The target is the ribonuclease P protein component from Propionibacteriales.

Target sequence: MLPGPRRLKRPSDFGTTVRRGSRAATPTVVVHVGRSNLQDPPEFTRVGFVVSKKVGNAVTRNRVKRRLRHLASDLASPFVTDVVVRALPAAASEPQRLGDDLRDAWSRAFTKAASC

Starting nanobody, numbered sequentially along its chain: EVQLLESGGGEVQPGGSLRLSCAASGFTFSIYFMSWYRQAPGKQREWVSTILDSGTTYYAESVKGRFTISRDNAKNTLYLQMSSLRAEDTAVYYCAKMVKGGGGRLRSIGSWGQGTLVTVKP

In silico complex, binder last:
């Protein structure tokens, strides 16, 4: 498990990014990116990972979450904001797609967020 | 000690152009993402543009097609070429060094310059 001293940890932190952020989806993940002009912006980009019970049992959900954390660590964040990454059931059944899907959704969501 | 010194601001007519510079020192410039932010009177600071260490560029929609970010790693200097300026571009423009955090952090702003004022006359 990666050390994550400034990750999004509570549902209320996720809610603003999901409601007001820019969304992009793939078959395995959905990414929400907060606005480029956030009021009270965070000191650095924070990433929250959501893996619902629909994805699988606790072992499976933890494995998917760890994989997503690893994959996200190298992605470009051109401005400081909050990000929510939500796993869909296919993240567990088609794990080979996660890297490309996350990169695609991440890039598209940041591009949309830059437009806001 | 990290230092970022912006210059090139001034007054300009609508439709005009300005080139902002940011002289950087105290760090290895070439390996960091560099950004421009701006703050208009009474508004919060907003992101304008970022250039990665690779040279890849990103722009806020409000400036895309009008502003060009670039860097000269030999001179440790970040640039913002602004054209087709509008009254809405009036702001203090800040150079920012972005850092990659340890332990899985993605990006943060490690340092800010003092800013340079751009005024586009109405």
């Amino acid at each position: 498990m990666l050390p994550g001293p400034r990750r999004l940890k509570r549902p209320s932190d996720f809610g603003t990014t999901v409601r007001r952020g820019s969304r992009a989806a793939t078959p395995t993940v959905v990414v929400h990116v907060g606005r480029s002009n956030l009021q009270d912006p965070p000191e650095f980009t924070r990433v929250g990972f959501v893996v619902s019970k629909k994805v699988g049992n606790a072992v499976t959900r933890n494995r998917v979450k760890r994989r997503l954390r690893h994959l996200a660590s190298d992605l470009a964040s051109p401005f400081v904001t909050d990000v929510v990454v939500r796993a869909l059931p296919a993240a567990a059944s088609e794990p080979q797609r996660l890297g490309d899907d996350l990169r695609d959704a991440w890039s598209r969501a940041f591009t949309k967020a830059a437009s806001c | 000690e990290v230092q970022l010194l912006e210059s090139g601001g001034g007054e300009v007519q609508p439709g005009g152009s300005l080139r902002l510079s940011c002289a950087a020192s105290g760090f290895t410039f070439s390996i960091y993402f560099m950004s421009w932010y701006r703050q208009a009177p009474g508004k919060q600071r907003e992101w304008v543009s970022t250039i990665l260490d690779s040279g890849t560029t990103y722009y806020a929609e409000s400036v895309k097609g009008r502003f060009t970010i670039s860097r000269d790693n030999a001179k440790n200097t970040l640039y913002l070429q602004m054209s087709s300026l509008r009254a809405e571009d009036t702001a203090v423009y800040y150079c920012a060094k972005m850092v990659k955090g340890g332990g899985g952090r993605l990006r943060s702003i490690g340092s800010w310059g003092q800013g340079t004022l751009v005024t586009v006359k109405p």

All structures and binding changes here are computer predictions, not laboratory measurements.

Q: The starting nanobody is the first template, meaning the best design so far. Is replacing its M with I at position 98, in CDR3, predicted to improve binding, or is it a liability?

A: It's a predicted liability, and the template keeps M98. The methionine rests against target P78, whereas with isoleucine the nanobody cannot be placed reliably on the target. A flexible, unbranched chain may fit beside the proline better than a branched one, though there is no dependable structure to confirm this.

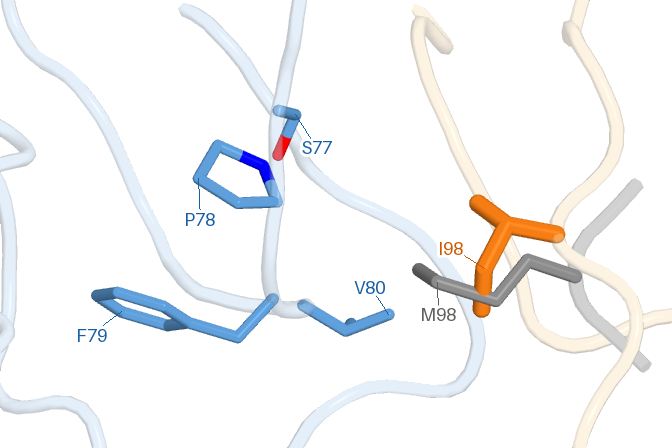
M to I at position 98, with the old side chain in gray, the new one in orange, and target S77, P78, F79 and V80 in blue. Only one of the repeated predictions is pictured each time, with dashes for its possible hydrogen bonds; only those that persist from model to model count as bonds in the text.

Q: Does Y to F at position 58, in CDR2, sacrifice predicted binding strength?

A: No, predicted strength is preserved. Both rings lie against target P78, which suggests that the tyrosine hydroxyl adds little to this contact. A tie leaves the template unchanged, so Y58 stays.

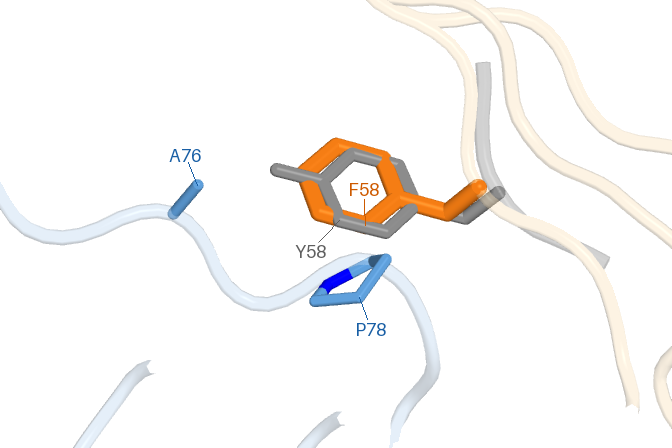
Y to F at position 58, beside target A76 and P78.

Q: How is a variant with R to K at position 107, in CDR3, expected to bind compared with the template?

A: It is expected to bind much as the template does, and is not kept. Lysine, like arginine, touches target S77 and forms a backbone-to-backbone hydrogen bond with target T45. One long, positive side chain apparently stands in for the other.

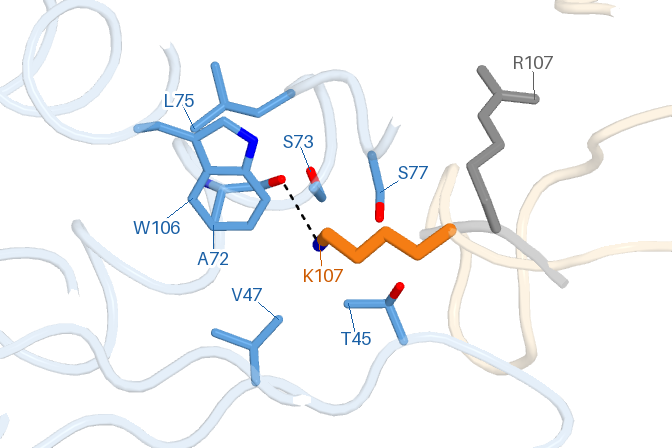
R to K at position 107, among target residues including T45, L75 and S77.

Q: Do S to Y at position 35, in CDR1, and R to H at position 107 together improve predicted binding, or are they a liability?

A: Neither; the pair is predicted to be neutral, and the template stands. Binder S35 only grazes target P78, while Y35 hydrogen-bonds to the backbone of target S77. H107 loses arginine's backbone bond to target T45 and its close contact with S77, and the nanobody shifts on the target. A gain may offset a loss, but the two effects cannot be separated.

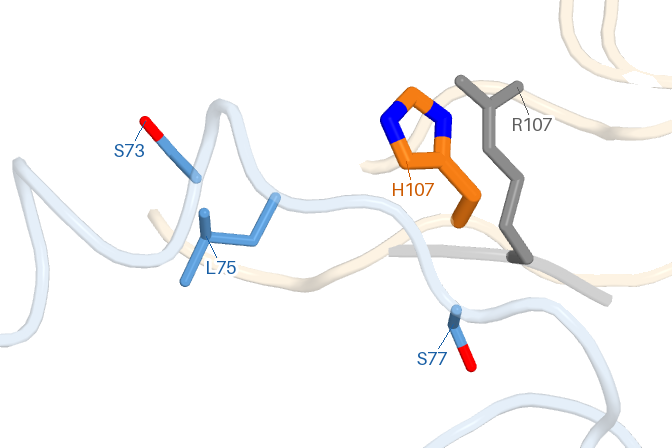
R to H at position 107, near target S73, L75 and S77.

Q: Does combining T to I at position 50, in CDR2, with R to H at position 107 sacrifice predicted strength?

A: Yes, predicted strength is sacrificed, and both replacements are dropped. In the template, T50 sits against target P78 and hydrogen-bonds to its backbone, while R107 engages target T45 and S77. The variant yields no trustworthy bound arrangement. Isoleucine lacks threonine's hydroxyl, a plausible cost, but it is never tried alone and cannot take all the blame.

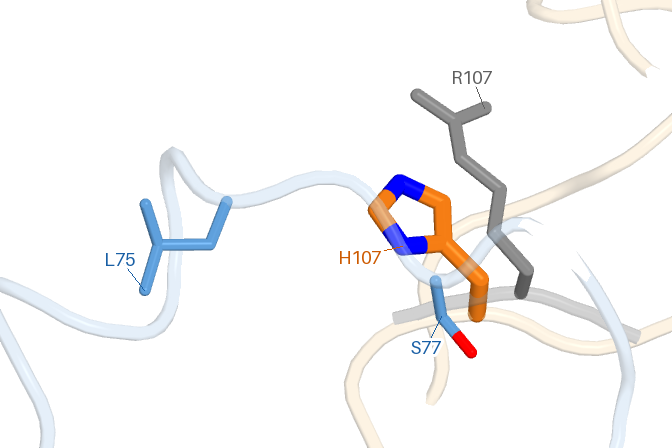
R to H at position 107, shown with target L75 and S77.

Q: How does modelled binding compare with the template's after L to F at position 52, in CDR2, and L to V at position 106, in CDR3?

A: The variant is modelled to bind more tightly and becomes the template, with both replacements. Binder L52 touches target A76, and F52 extends to P78 as well; aromatic rings often sit well against proline. Binder L106 meets the target's T45, V47 and W106, whereas the shorter valine keeps only T45. Either change, or both, could supply the gain.

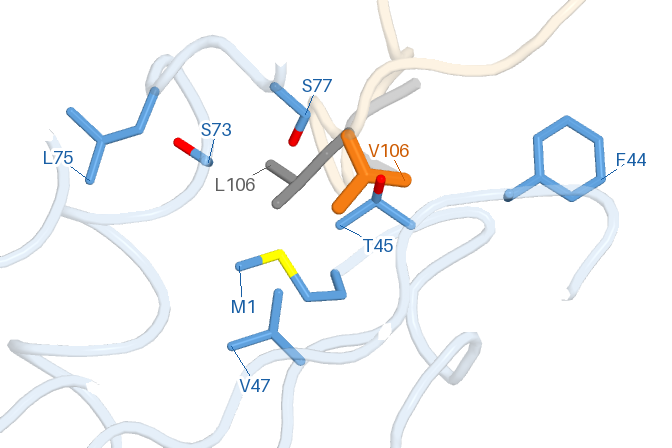
L to V at position 106, with target residues including F44, T45 and V47.

Q: Is S to M at position 108, in CDR3, predicted to help binding or to be a liability?

A: Neither; the prediction is neutral, so S108 remains. Serine lies against target F44, while methionine merely brushes target E43 and V80. Elsewhere in the loop, K100 gains a hydrogen bond to the backbone of target D74, G104 gains one to that of target A72, and R105 meets target T45. However, R107 loses its backbone-to-backbone bond with T45 and its contact with target S77, so the changes may cancel.

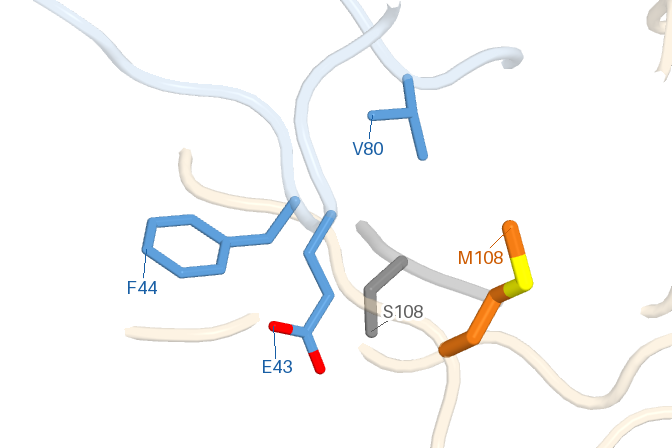
S to M at position 108, next to target E43, F44 and V80.

Q: Is predicted strength sacrificed by Y to V at position 59, in CDR2, together with R to H at position 107?

A: No, it is predicted to hold steady, and the template is unchanged. Tyrosine and valine alike scarcely reach target A114. H107 keeps the backbone-to-backbone bond with target T45, but gives up arginine's additional bond to that residue and its contacts with target A76 and S77. Those extras appear dispensable in this pairing.

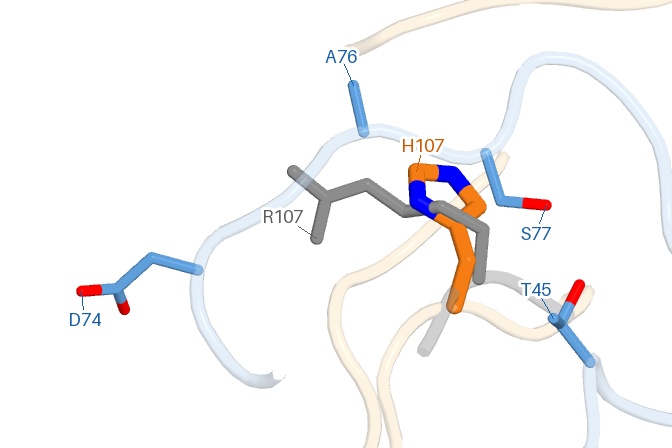
R to H at position 107, alongside target T45, D74, A76 and S77.

Q: How is a variant with G to D at position 103, in CDR3, expected to bind relative to the template?

A: It is expected to bind more weakly, and G103 is retained. Neither residue makes a lasting contact with the target, so contacts don't explain the result. The loop may need glycine's backbone freedom, or may tolerate a negative charge poorly.

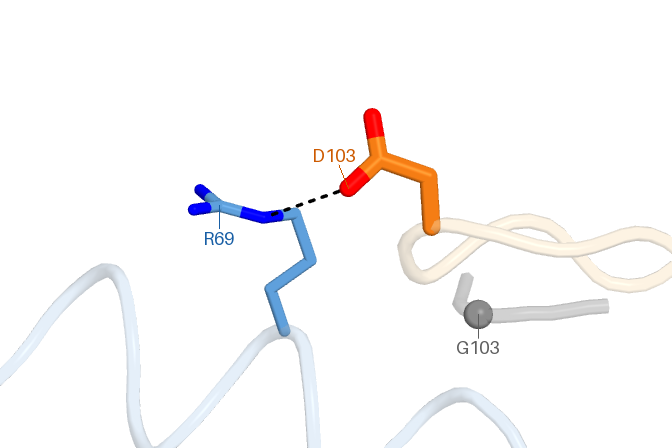
G to D at position 103, with the old binder laid onto the new pose and target R69 drawn.

Q: Does R to W at position 105, in CDR3, improve computed binding, or is it a liability?

A: Neither; computed binding is about level, and R105 stays. Arginine has no settled partner on the target in this template, while tryptophan leans on target S73. The added contact brings no evident benefit, perhaps because a small polar serine offers little surface to a large ring.

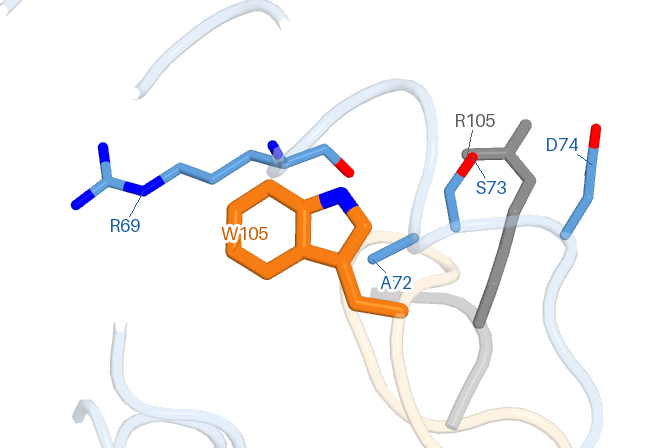
R to W at position 105, near target R69, A72, S73 and D74.

Q: Does R to T at position 105 sacrifice predicted binding strength?

A: Yes, predicted strength falls, and the variant is set aside. Unlike the unengaged arginine, threonine hydrogen-bonds to the backbone of target A72, S73 and L75 and nestles against the latter two. Meanwhile, binder R107 loses its contact with target S77. The new bonds may draw the loop away from a better arrangement; extra contacts alone do not make a better design.

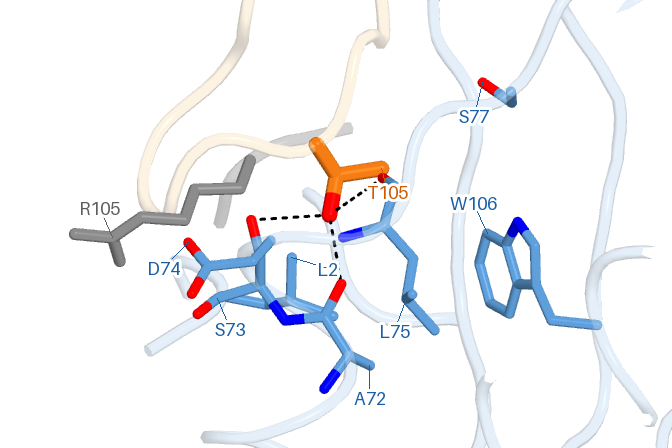
R to T at position 105, among target residues including A72, S73, L75 and S77.

Q: Compared with the template, how is a variant with R to T at position 107 modelled to bind?

A: It is modelled to bind more tightly, and T107 enters the template. The backbone-to-backbone bond with target T45 survives. Arginine's additional bond to T45 and its contacts with target A76 and S77 give way to a hydrogen bond with the S77 backbone. A short, hydroxyl-bearing side chain seems to suit this target loop better than a long, mobile one.

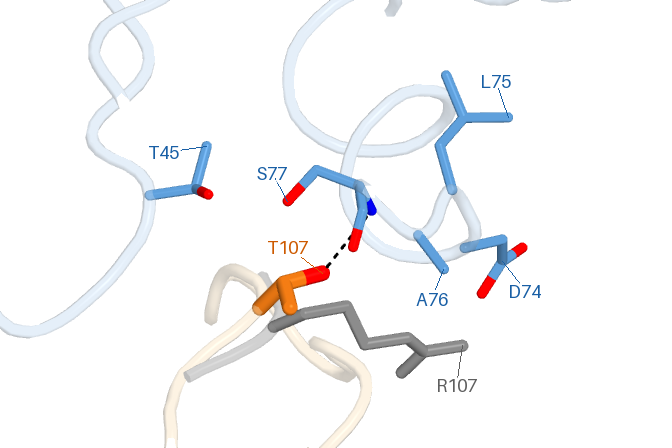
R to T at position 107, with target T45, D74, L75, A76 and S77.

Q: Is Y to F at position 59 a predicted improvement in binding, or a liability?

A: Neither; it's predicted to be neutral, and Y59 is kept. With or without its hydroxyl, the ring only skims target A114, so there is probably little to gain or lose.

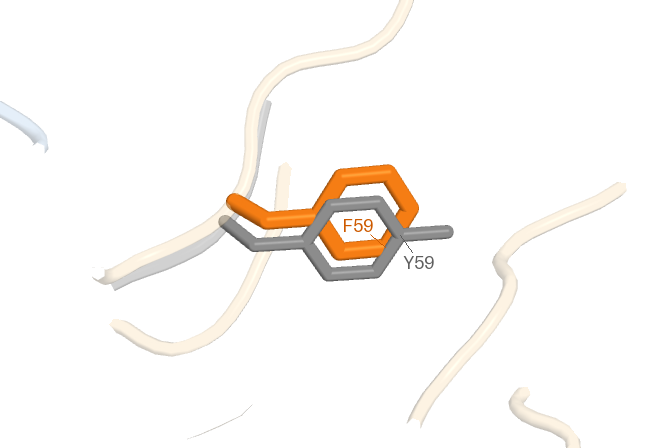
Y to F at position 59, with no target residue close enough to be drawn.

Q: Does V to G at position 106 sacrifice computed binding strength?

A: No, computed strength improves, and G106 is carried forward. In the current template, valine rests against target T45 and V47. Glycine gives up that packing and forms a backbone-to-backbone hydrogen bond with T45, which lies in a strand. Removing the side chain plausibly lets CDR3 approach or turn enough to pair with that strand.

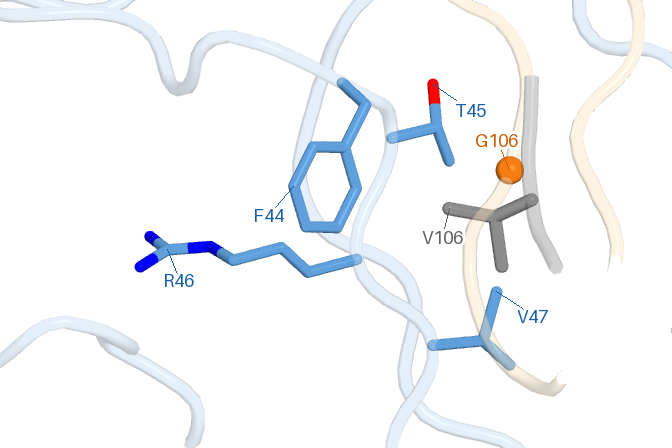
V to G at position 106, beside target F44, T45, R46 and V47.

Q: How is a variant with F to N at position 33, in CDR1, predicted to bind compared with the template?

A: It is predicted to bind more tightly and takes over as the template. Phenylalanine presses on target A76, which asparagine hardly reaches. Elsewhere, binder F52 gains a contact with target S77, and binder K100 gains a hydrogen bond to the backbone of target D74. The benefit may be indirect, with the smaller residue leaving room for its neighbours to settle.

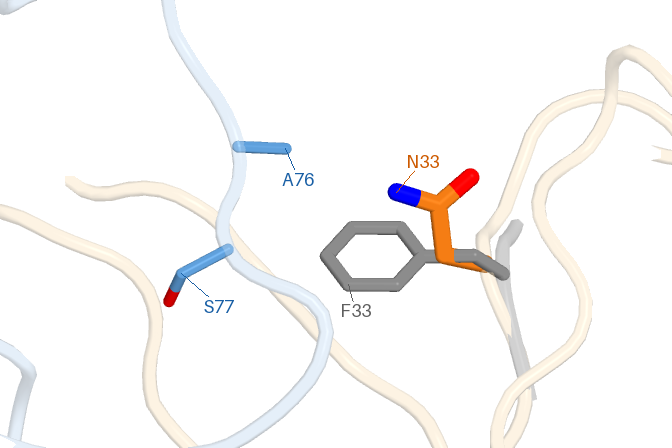
F to N at position 33, near target A76 and S77.

Q: Does Y to E at position 59 improve expected binding, or is it a liability?

A: Neither; expected binding is about the same, and the template keeps its tyrosine. Glutamate is just as marginal a neighbour of target A114. Binder K64 loses its hydrogen bond to target S115 without evident cost, suggesting that this bond is not essential.

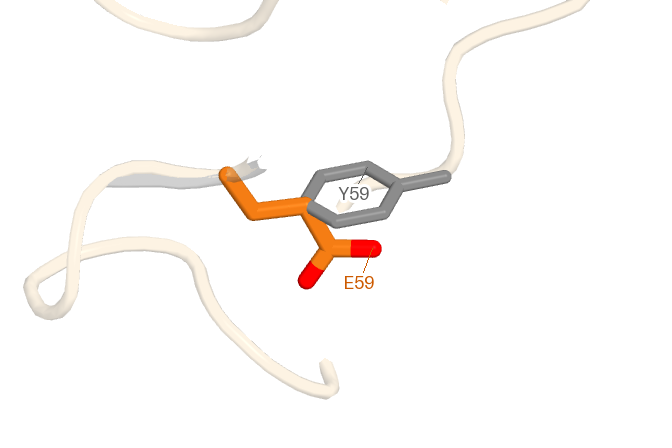
Y to E at position 59, with no target residue within drawing range.

Q: Does T to S at position 107 sacrifice predicted binding strength?

A: Yes, predicted strength is lost, so T107 stays. Serine keeps threonine's backbone bond with target T45 and its hydrogen bonds and packing with target S77, and even adds bonds from its own backbone to both. The contacts therefore don't account for the loss. Threonine's extra methyl group may help hold the hydroxyl and backbone in a useful orientation.

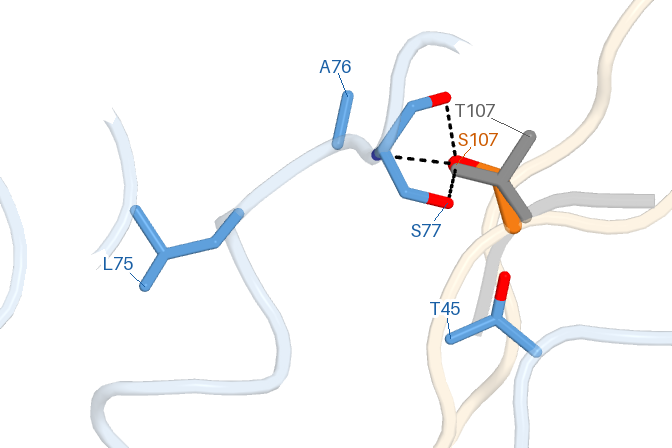
T to S at position 107, with target T45, L75, A76 and S77.

The best design overall carries F to N at position 33, L to F at position 52, L to G at position 106 (by way of V) and R to T at position 107. It is predicted to bind far better than the starting nanobody, and its interface is modelled with confidence.

Final sequence: EVQLLESGGGEVQPGGSLRLSCAASGFTFSIYNMSWYRQAPGKQREWVSTIFDSGTTYYAESVKGRFTISRDNAKNTLYLQMSSLRAEDTAVYYCAKMVKGGGGRGTSIGSWGQGTLVTVKP

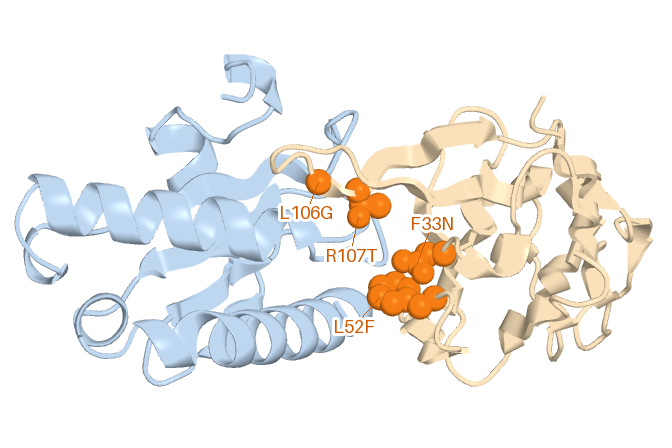
The whole final complex, with the target in pale blue, the binder in pale orange and the side chains that differ from the start as orange spheres.

The predictions favor a binder that surrounds the target's loop from A76 to F79, especially P78. Aromatic side chains do much of this work: framework W47, F52 and either Y or F at position 58. T50 adds a hydrogen bond to the P78 backbone, flexible methionine is preferred to isoleucine at position 98, and asparagine is preferred to bulky phenylalanine at position 33. Around this core, binder K100 bonds to the backbone of target D74 and binder E61 to that of target A114, though these two, like W47, are never varied.

In CDR3, the predictions favor backbone pairing with the target's strand at T45, using glycine at position 106 and threonine at position 107, which also hydrogen-bonds to target S77. On either side, binder R105 ends up against target L2 and R6, and binder S108 against target F44. Outside that loop, position 59 tolerates quite different side chains.

The predictions count against isoleucine at binder position 98, aspartate at 103, threonine at 105, serine in place of threonine at 107, and isoleucine at 50 combined with histidine at 107. Overall, they appear to favor a close fit to the target's loop and strand over added bulk or additional hydrogen bonds for their own sake.